Designing a nanobody against a Halomonas DUF192 domain-containing protein

The target, a DUF192 domain-containing protein from Halomonas: MGYKSGKIYNLNSNEVLFSQSVCPEGFLARLRGLQWRAELNEDQAWWFRSCNSVHTFGMKFSLDVIHLSDNGMIIKIDEHIKKRRISFSSKGSTVVEIKAGLAASKGLKCGIFLGWSNA

The starting nanobody, numbered sequentially along its chain: QVQLVESGGGSVQAGGSLRLSCAASGSTSSISIMGWFRQAPGKEREGVAALLVRSGGTYYANSVKGRFTVSLDNAKNTVYLQMNSLKPEDTALYYCAALRPRDDGYNPPDDVDYWGQGTQVTVSA

Backbone model:
Amino acid sequence: MGYKSGKIYNLNSNEVLFSQSVCPEGFLARLRGLQWRAELNEDQAWWFRSCNSVHTFGMKFSLDVIHLSDNGMIIKIDEHIKKRRISFSSKGSTVVEIKAGLAASKGLKCGIFLGWSNA
Amino acid sequence: QVQLVESGGGSVQAGGSLRLSCAASGSTSSISIMGWFRQAPGKEREGVAALLVRSGGTYYANSVKGRFTVSLDNAKNTVYLQMNSLKPEDTALYYCAALRPRDDGYNPPDDVDYWGQGTQVTVSA
């Protein structure tokens, strides 16, 4: 199986942020994840390891894109990224994609640590 | 309904370059991703490089970043793999792959829809 299901936590507060998250692990699974066309709901996120850049080409909806350092700290948030855009962070190690607006509504900001837990 | 034909393989000394081509024919309008995989003797097939057809986004295995470039000629439905600074460990049978769009729920299938027959790349020390 090239995917893992899991939850994303705010490690500062121990709150579960996204309970129905997916982490693609294989080359093909990661590639399939990058062509994902279904809109995310409020409990869903993609967790892309070893990734510092994502594209929104071909998407029909906006996203919030969160860049994490290698220890899970939020270092950049691109909110409401529209179609045909690139989100990039040269120091980023992980990308988290969520439904547009949820970064703000959940109070996420630079300096907060996020963690992944397998389901 | 899709046929993939690779060409451009051959033998080259380490440090050399080769350019692979993969021409797609048949029902190609449904293809969303084209890319390259390789298989060395006694090893599993591994992903090398891929391109999202509509956006032009590209993805590379870490072992080939900075040395290989994938590109697409939309008019010819042909994907290319430019391989520079070749090393003996790049020796493998290289396969073209094509993927259709899928929205199979939260955990989409982890498979390739169409494979080519492969073209051999041999890099001598």
């Amino acid at each position: 199986m090239g995917y893992k299901s899991g939850k994303i936590y705010n490690l500062n507060s121990n709150e579960v942020l996204f309970s129905q998250s997916v982490c693609p692990e294989g080359f093909l699974a990661r590639l399939r994840g990058l062509q994902w066309r279904a809109e995310l709901n409020e409990d869903q996120a993609w967790w892309f390891r070893s990734c510092n850049s994502v594209h929104t080409f071909g998407m029909k909806f906006s996203l919030d894109v969160i860049h994490l350092s290698d220890n899970g700290m939020i270092i950049k948030i691109d909110e409401h990224i529209k179609k045909r855009r690139i989100s990039f962070s040269s120091k980023g190690s992980t990308v988290v994609e969520i439904k547009a607006g949820l970064a703000a509504s959940k109070g996420l900001k630079c300096g907060i640590f996020l963690g992944w837990s397998n389901a | 309904q899709v046929q993939l034909v690779e060409s451009g393989g051959g033998s080259v000394q380490a440090g050399g370059s080769l350019r692979l081509s993969c021409a797609a024919s048949g029902s190609t309008s449904s293809i969303s991703i084209m890319g390259w995989f390789r298989q060395a003797p006694g090893k599993e097939r591994e992903g090398v490089a891929a391109l999202l057809v509509r956006s032009g986004g590209t993805y590379y295995a870490n072992s080939v970043k900075g040395r290989f470039t994938v590109s697409l000629d939309n008019a010819k439905n042909t994907v290319y793999l430019q391989m520079n600074s070749l090393k003996p460990e790049d020796t493998a049978l290289y396969y073209c792959a094509a993927l259709r769009p899928r929205d199979d729920g939260y955990n989409p299938p982890d498979d390739v829809d169409y494979w080519g027959q492969g073209t051999q790349v041999t890099v001598s020390a």

Every structure and every effect on binding described here comes from computation rather than measurement.

1. What happens if the binder changes from Y to W at position 59, in CDR2? Predicted binding is much weaker. Y59 lies against the target's helical residues L31 and L34, whereas the mutant cannot be placed on the target with confidence. The larger double ring may not fit here, though that is only an inference. The starting design remains the current lead.

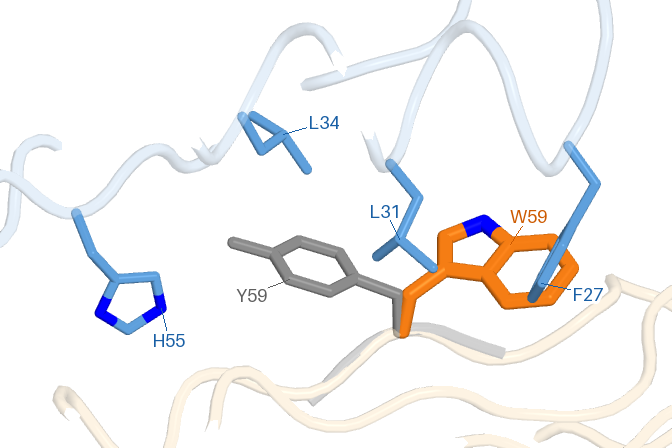
Y to W at position 59, overlaid on the earlier design's pose near target F27, L31, L34 and H55, with the old side chain gray, the new one orange and target residues blue. Dashes in these pictures mark polar contacts in a single prediction; a bond that most other predictions lack is treated as absent in the text.

2. How does D to Y at position 110, in the binder's CDR3, fare? The substitution is expected to hurt. D110 rests against the target's Y3 and A29, and with Y there, no reliable binding arrangement emerges. A bulky ring may crowd a spot that accommodates a short acidic side chain, so D stays.

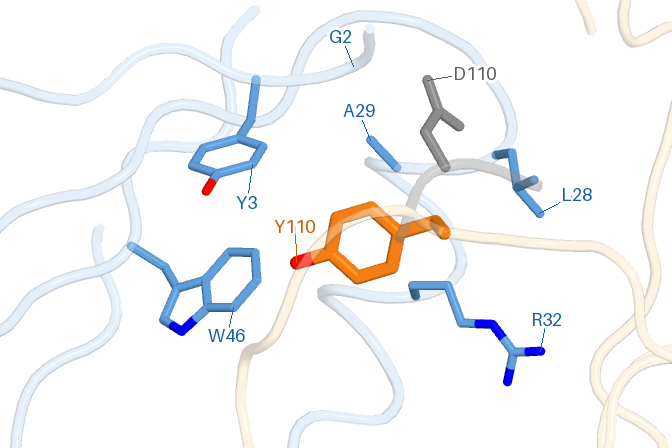
D to Y at position 110, with target Y3, L28, A29, R32 and W46.

3. What about three binder substitutions together: L to F at position 52, R to T at position 100 and R to Y at position 102? The predicted effect is positive. In CDR2, L52 only grazes the target's L31, while F52 settles against both L31 and L34. In CDR3, T100 keeps the backbone hydrogen bond to target R32 and adds one to Q35. Binder R102 holds its positive charge close to that of target R32; Y102 instead hydrogen-bonds to that residue's backbone and lies against R32 and Q35. The binder's Y59 also gains contact with target F27 and a hydrogen bond to R30. Better nonpolar packing and less repulsion are both plausible causes, but no single substitution can take the credit. All three enter the current lead.

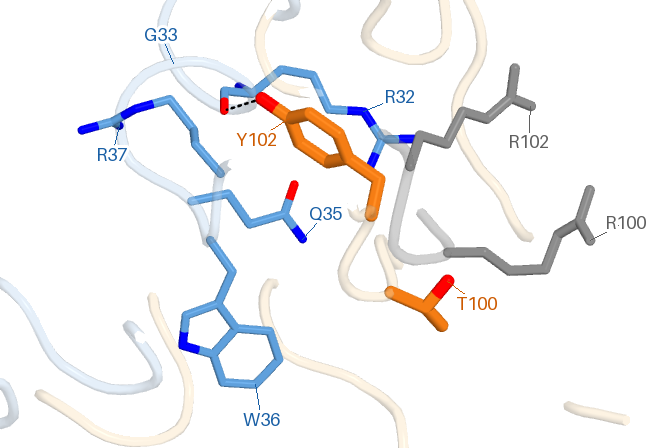
R to Y at position 102 and R to T at position 100, with target R32, G33, Q35, W36 and R37.

4. Where does A to P at position 50, in the binder's CDR2, take us? Predicted binding is far weaker. The small A50 sits against the target's F27 and L31, and the mutant yields no trustworthy model of the complex. Proline restricts the backbone and lacks an amide hydrogen, so it may distort this part of the nanobody. A50 is retained.

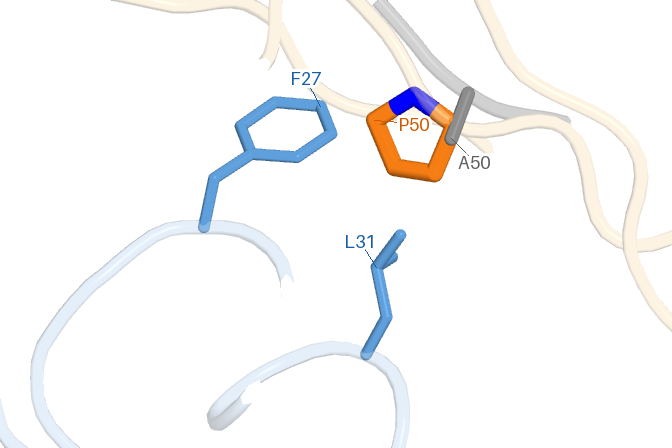
A to P at position 50, overlaid on the earlier design's pose beside target F27 and L31.

5. Does R to K at position 54, also in CDR2, make a difference? Predicted binding is about the same. Binder R54 lies near the like-charged target R84, whereas K54 just brushes target F57 and G58; binder Y102 also picks up contact with target W36. Both side chains are positive and neither is closely engaged, which may explain the indifference. The current lead keeps R54.

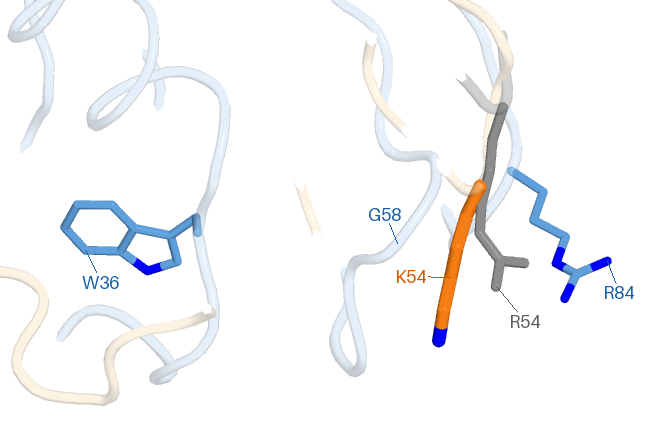
R to K at position 54, with target W36, G58 and R84.

6. What if the binder goes from Y to F at position 59? The predicted effect is roughly neutral. F59 gives up the hydrogen bond to target R30, but still covers F27, R30 and L31 and also reaches L34. Elsewhere, binder L99 loses contact with target L28. Together with the earlier W mutant, this suggests that a single aromatic ring matters more than its hydroxyl. Y59 stays.

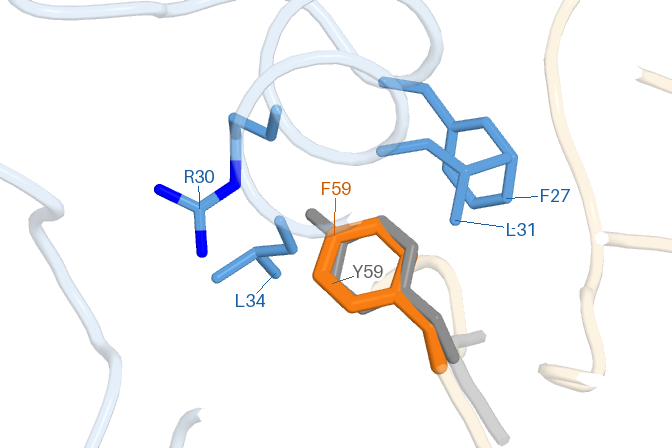
Y to F at position 59, with target F27, R30, L31 and L34.

7. And P to Y at position 109, in the binder's CDR3? The predicted effect is negative. P109 nestles against the target's R32, while the mutant's position on the target is uncertain. Proline may hold the loop in a useful shape, or tyrosine may simply be too large. The substitution is dropped.

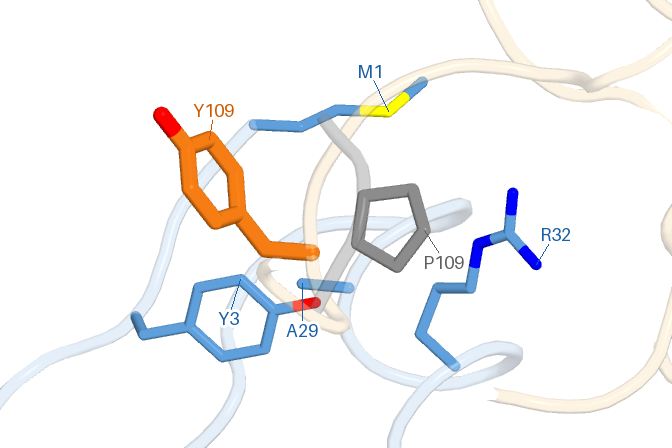
P to Y at position 109, overlaid on the earlier design's pose near target M1, Y3, A29 and R32.

8. How does the binder respond to I to W at position 33, in CDR1? This is expected to hurt. Like I33, W33 touches the target's L31 and Q35, and it adds contact with L34 and a hydrogen bond to the L31 backbone. Binder S32 also comes against target Q35. However, binder F52 loses target L31 and L34 and meets F57 instead. The large ring seems to gain its contacts at a neighbor's expense, and the current lead keeps I33.

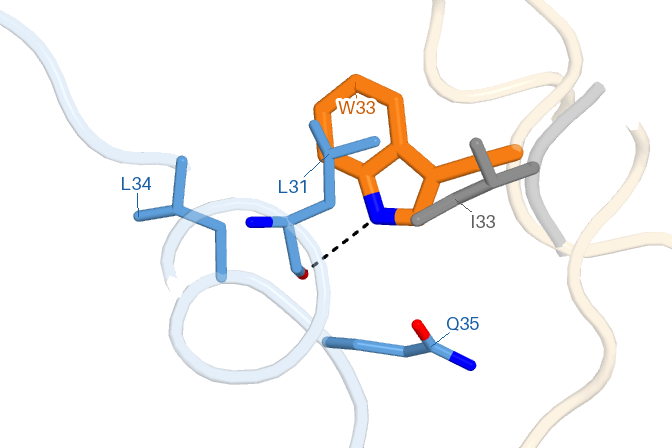
I to W at position 33, with target L31, L34 and Q35.

9. What follows from G to Y at position 105, in the binder's CDR3? Predicted binding is stronger. G105 hardly reaches the target's A38 and W46. Y105 fits among target V22, W36, L40, Q44 and W46 and hydrogen-bonds to the backbone of Q20, V22 and A45, the partners of binder Y106 in the starting design. Y106 now leaves target V22 and gains a hydrogen bond to Q44, while binder Y102 meets target W36. The ring apparently fills a largely hydrophobic pocket that glycine cannot, and this mutant becomes the current lead.

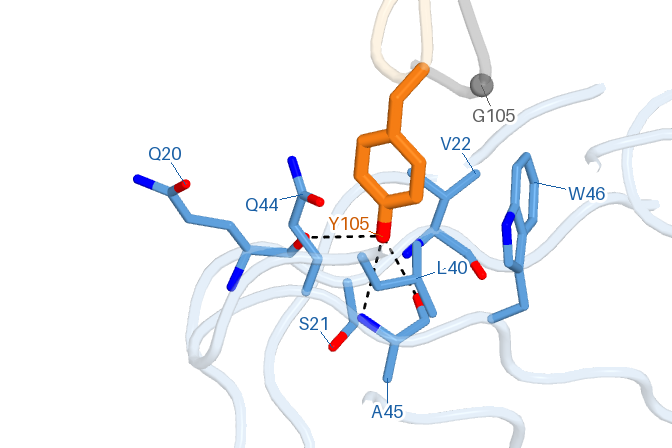
G to Y at position 105, with target Q20, V22, L40, Q44, A45 and W46.

10. What does S to A at position 32, in the binder's CDR1, do? The predicted effect is strongly negative. S32 hydrogen-bonds to the target's Q35, and A32, lacking a hydroxyl, makes only faint contact. Binder V112 gains contact with target L28, but hydrogen bonds from binder Y105 to the target's Q20 backbone and from binder Y106 to target Q44 disappear. The serine may help position the whole binding face, and it is kept.

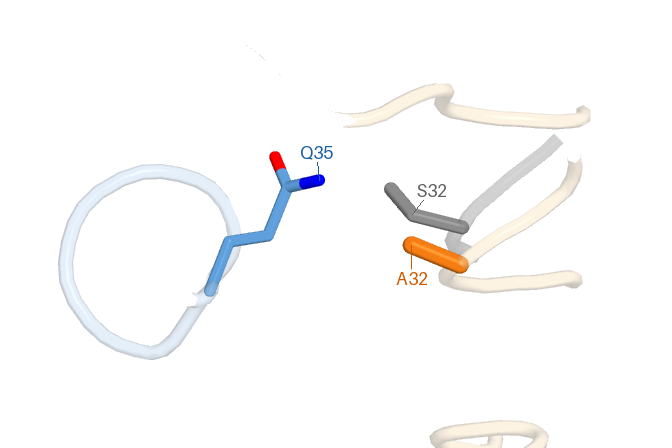
S to A at position 32, with target Q35.

11. Next, what of Y to Q at binder position 105? It is expected to hurt badly. Q105 makes a hydrogen bond to target Q44 but loses the tyrosine's backbone hydrogen bonds and all its packing. New contacts of binder Y59 with target R30 and binder L99 with target L31 do not compensate. A flexible polar side chain seems a poor match for a pocket lined with valine, leucine and tryptophan, so Y105 carries on.

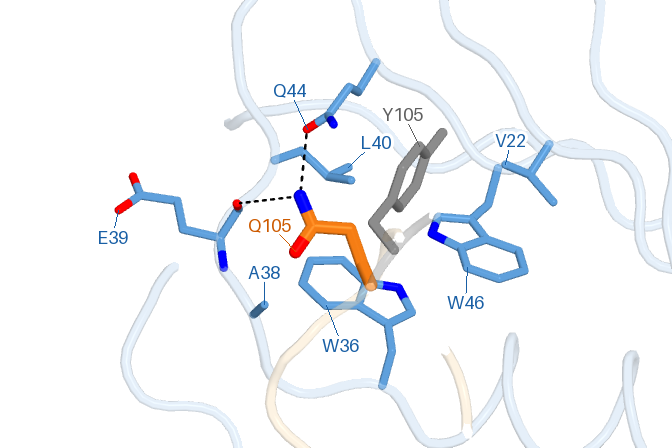
Y to Q at position 105, with target V22, W36, L40, Q44 and W46.

12. What comes of I to E at binder position 33? Predicted binding is much weaker. E33 keeps touching target Q35 and adds a hydrogen bond to it, but abandons L31. Binder Y59 gains contact with target R30, while the hydrogen bonds from binder Y106 to target Q44 and from the binder's P109 backbone to target Y3 vanish. Trading a hydrophobic contact for a charge beside the target's leucine is probably costly. I33 remains.

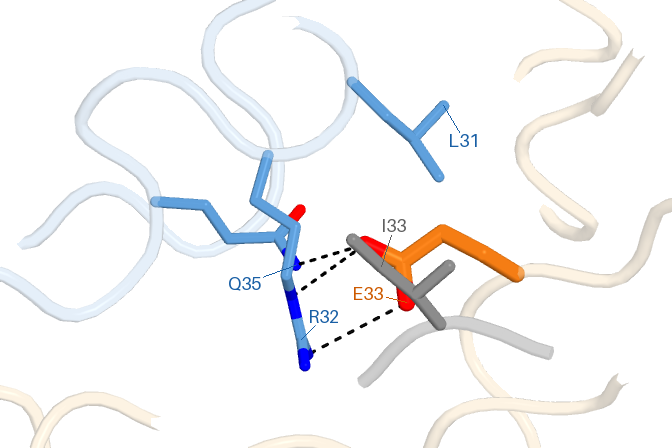
I to E at position 33, with target L31, R32 and Q35.

13. How about Y to W at binder position 105? The substitution is expected to help. W105 keeps the hydrogen bond to the target's Q20 backbone but not those to V22 and A45, and binder Y106 loses its bond to target Q44. In return, the broader ring retains the tyrosine's packing and extends it to target S21 and A45. Filling this pocket appears to count for more than those hydrogen bonds, and W105 joins the current lead.

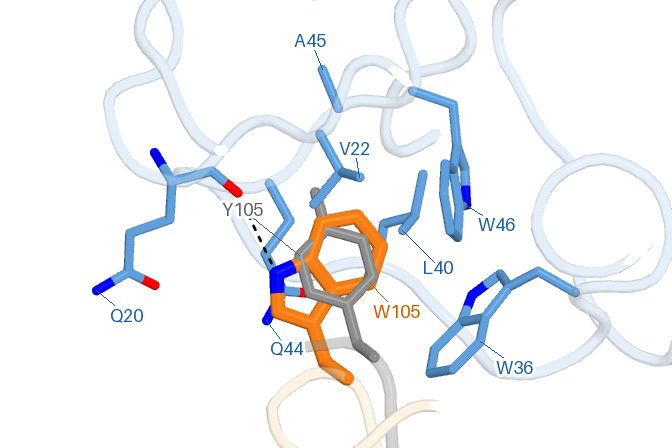
Y to W at position 105, with target Q20, V22, W36, L40, Q44, A45 and W46.

14. What is the effect of L to T at position 99, in the binder's CDR3? The predicted effect is negative and large. L99 spans the target's helical L28, L31 and R32, whereas the mutant finds no dependable placement. Threonine is shorter and more polar, so it probably cannot cover this leucine-rich surface. L99 is retained.

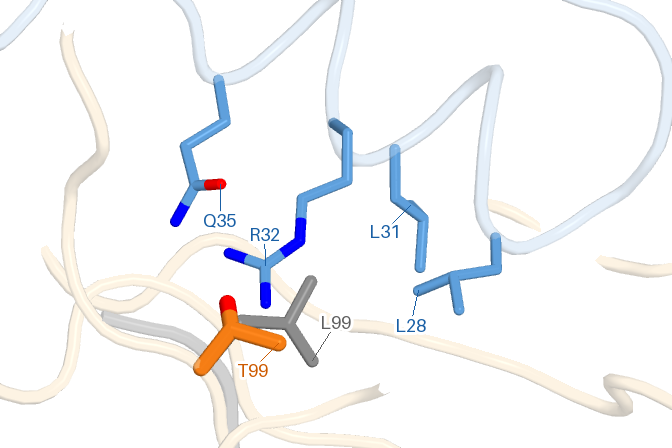
L to T at position 99, overlaid on the earlier design's pose near target L28, L31, R32 and Q35.

15. Suppose the binder takes I to S at position 33, Y to E at position 106 and D to G at position 110: what then? Predicted binding is far weaker. S33 only skims target L31 and Q35, E106 loses the hydrogen bond to target Q20 without finding a stable partner, and G110 trades contact with target M1 for a slight touch on L28. Binder Y59, L99 and Y102 also lose contact with target L31, L28 and Q35, respectively. The interface seems to loosen broadly, but the blame cannot be divided among the substitutions. None is kept.

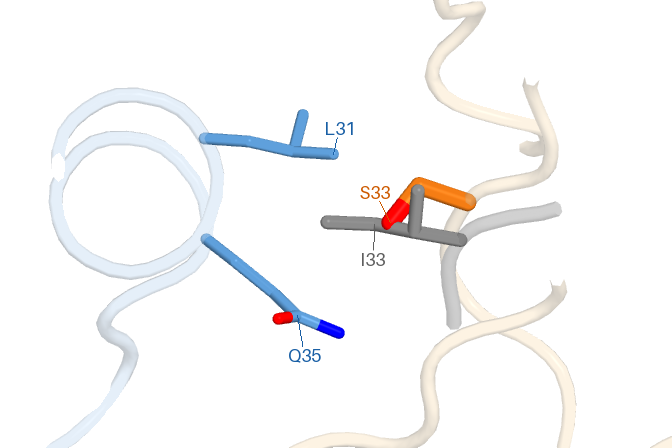
I to S at position 33, with target L31 and Q35.

16. What does W to P at binder position 105 bring? It is expected to hurt greatly. Of the tryptophan's contacts, P105 retains only target L40. Binder Y106 also loses its hydrogen bond to target Q20, and binder S55 its packing against target H55. Proline probably leaves the pocket mostly empty and may bend the loop as well. The current lead is unchanged.

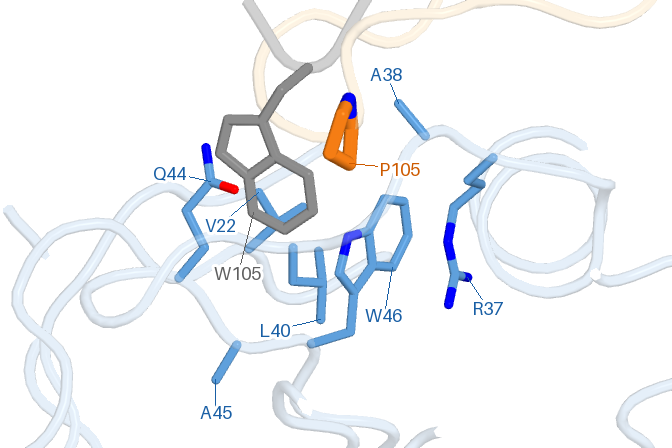
W to P at position 105, with target V22, L40, Q44, A45 and W46.

17. How do S to A at position 32, T to P at position 100 and W to Y at position 105 act together in the binder? The predicted effect is sharply negative. In the current lead, S32 hydrogen-bonds to target Q35, the T100 backbone bonds to target R32 and Q35, and W105 fills the pocket; for the mutant, no convincing complex emerges. A32 and Y105 have each compared poorly with the residues they replace, and proline may disrupt the backbone bonds at position 100, but their shares cannot be separated here. The mutant is set aside.

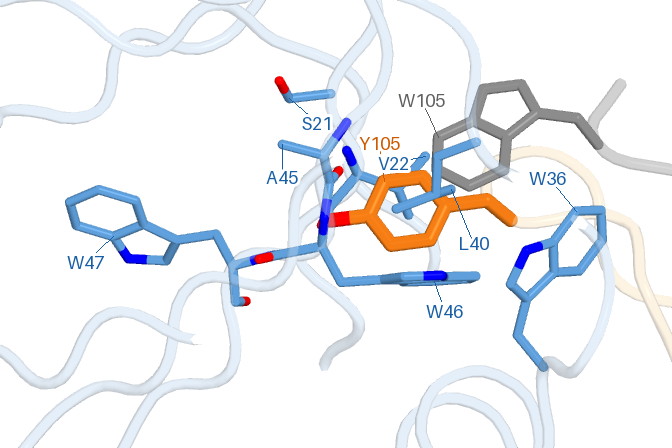
W to Y at position 105, overlaid on the earlier design's pose near target S21, V22, W36, L40, A45 and W46.

The best design overall is mutant 13, which carries F52, T100, Y102 and W105. Its predicted binding is much stronger than that of the starting nanobody, and its modelled interface is moderately confident.

Its sequence: QVQLVESGGGSVQAGGSLRLSCAASGSTSSISIMGWFRQAPGKEREGVAALFVRSGGTYYANSVKGRFTVSLDNAKNTVYLQMNSLKPEDTALYYCAALTPYDDWYNPPDDVDYWGQGTQVTVSA

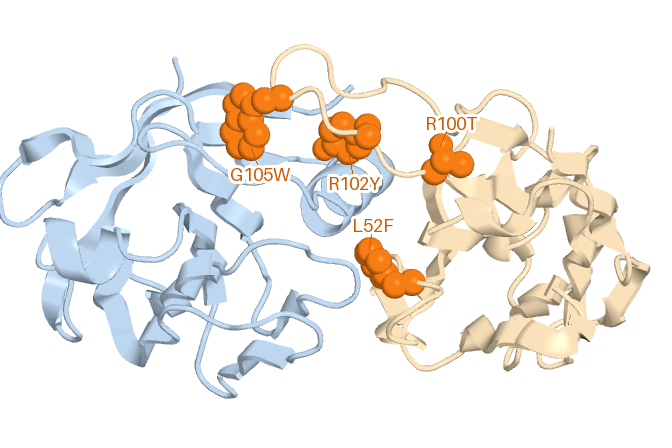
The whole final complex, with the target pale blue, the binder pale orange and the side chains that differ from the start as orange spheres.

So what does this target want from a binder? The predictions favor a large aromatic at binder position 105, in the pocket formed by target V22, W36, L40 and W46: W does best, then Y, while G, Q and P do less well. They also favor close nonpolar cover of the target's F27, L28, L31 and L34, with a small A at binder position 50, Y or F at 59, I at 33 and L at 99.

Around target R32 and Q35, the predictions favor polar partners, including the hydroxyl of binder S32. Binder F52, T100 and Y102 are favored as a group, and binder D113 forms a salt bridge with target R32, though its contribution is untested. Binder position 54 accepts R or K.

The predictions argue against extra bulk at binder positions 33, 59, 109 and 110, polar replacements at 33, 99 and 105, and proline at 50 or 105. They favor side chains that fit the available space without displacing their neighbors, even when an alternative offers an extra hydrogen bond.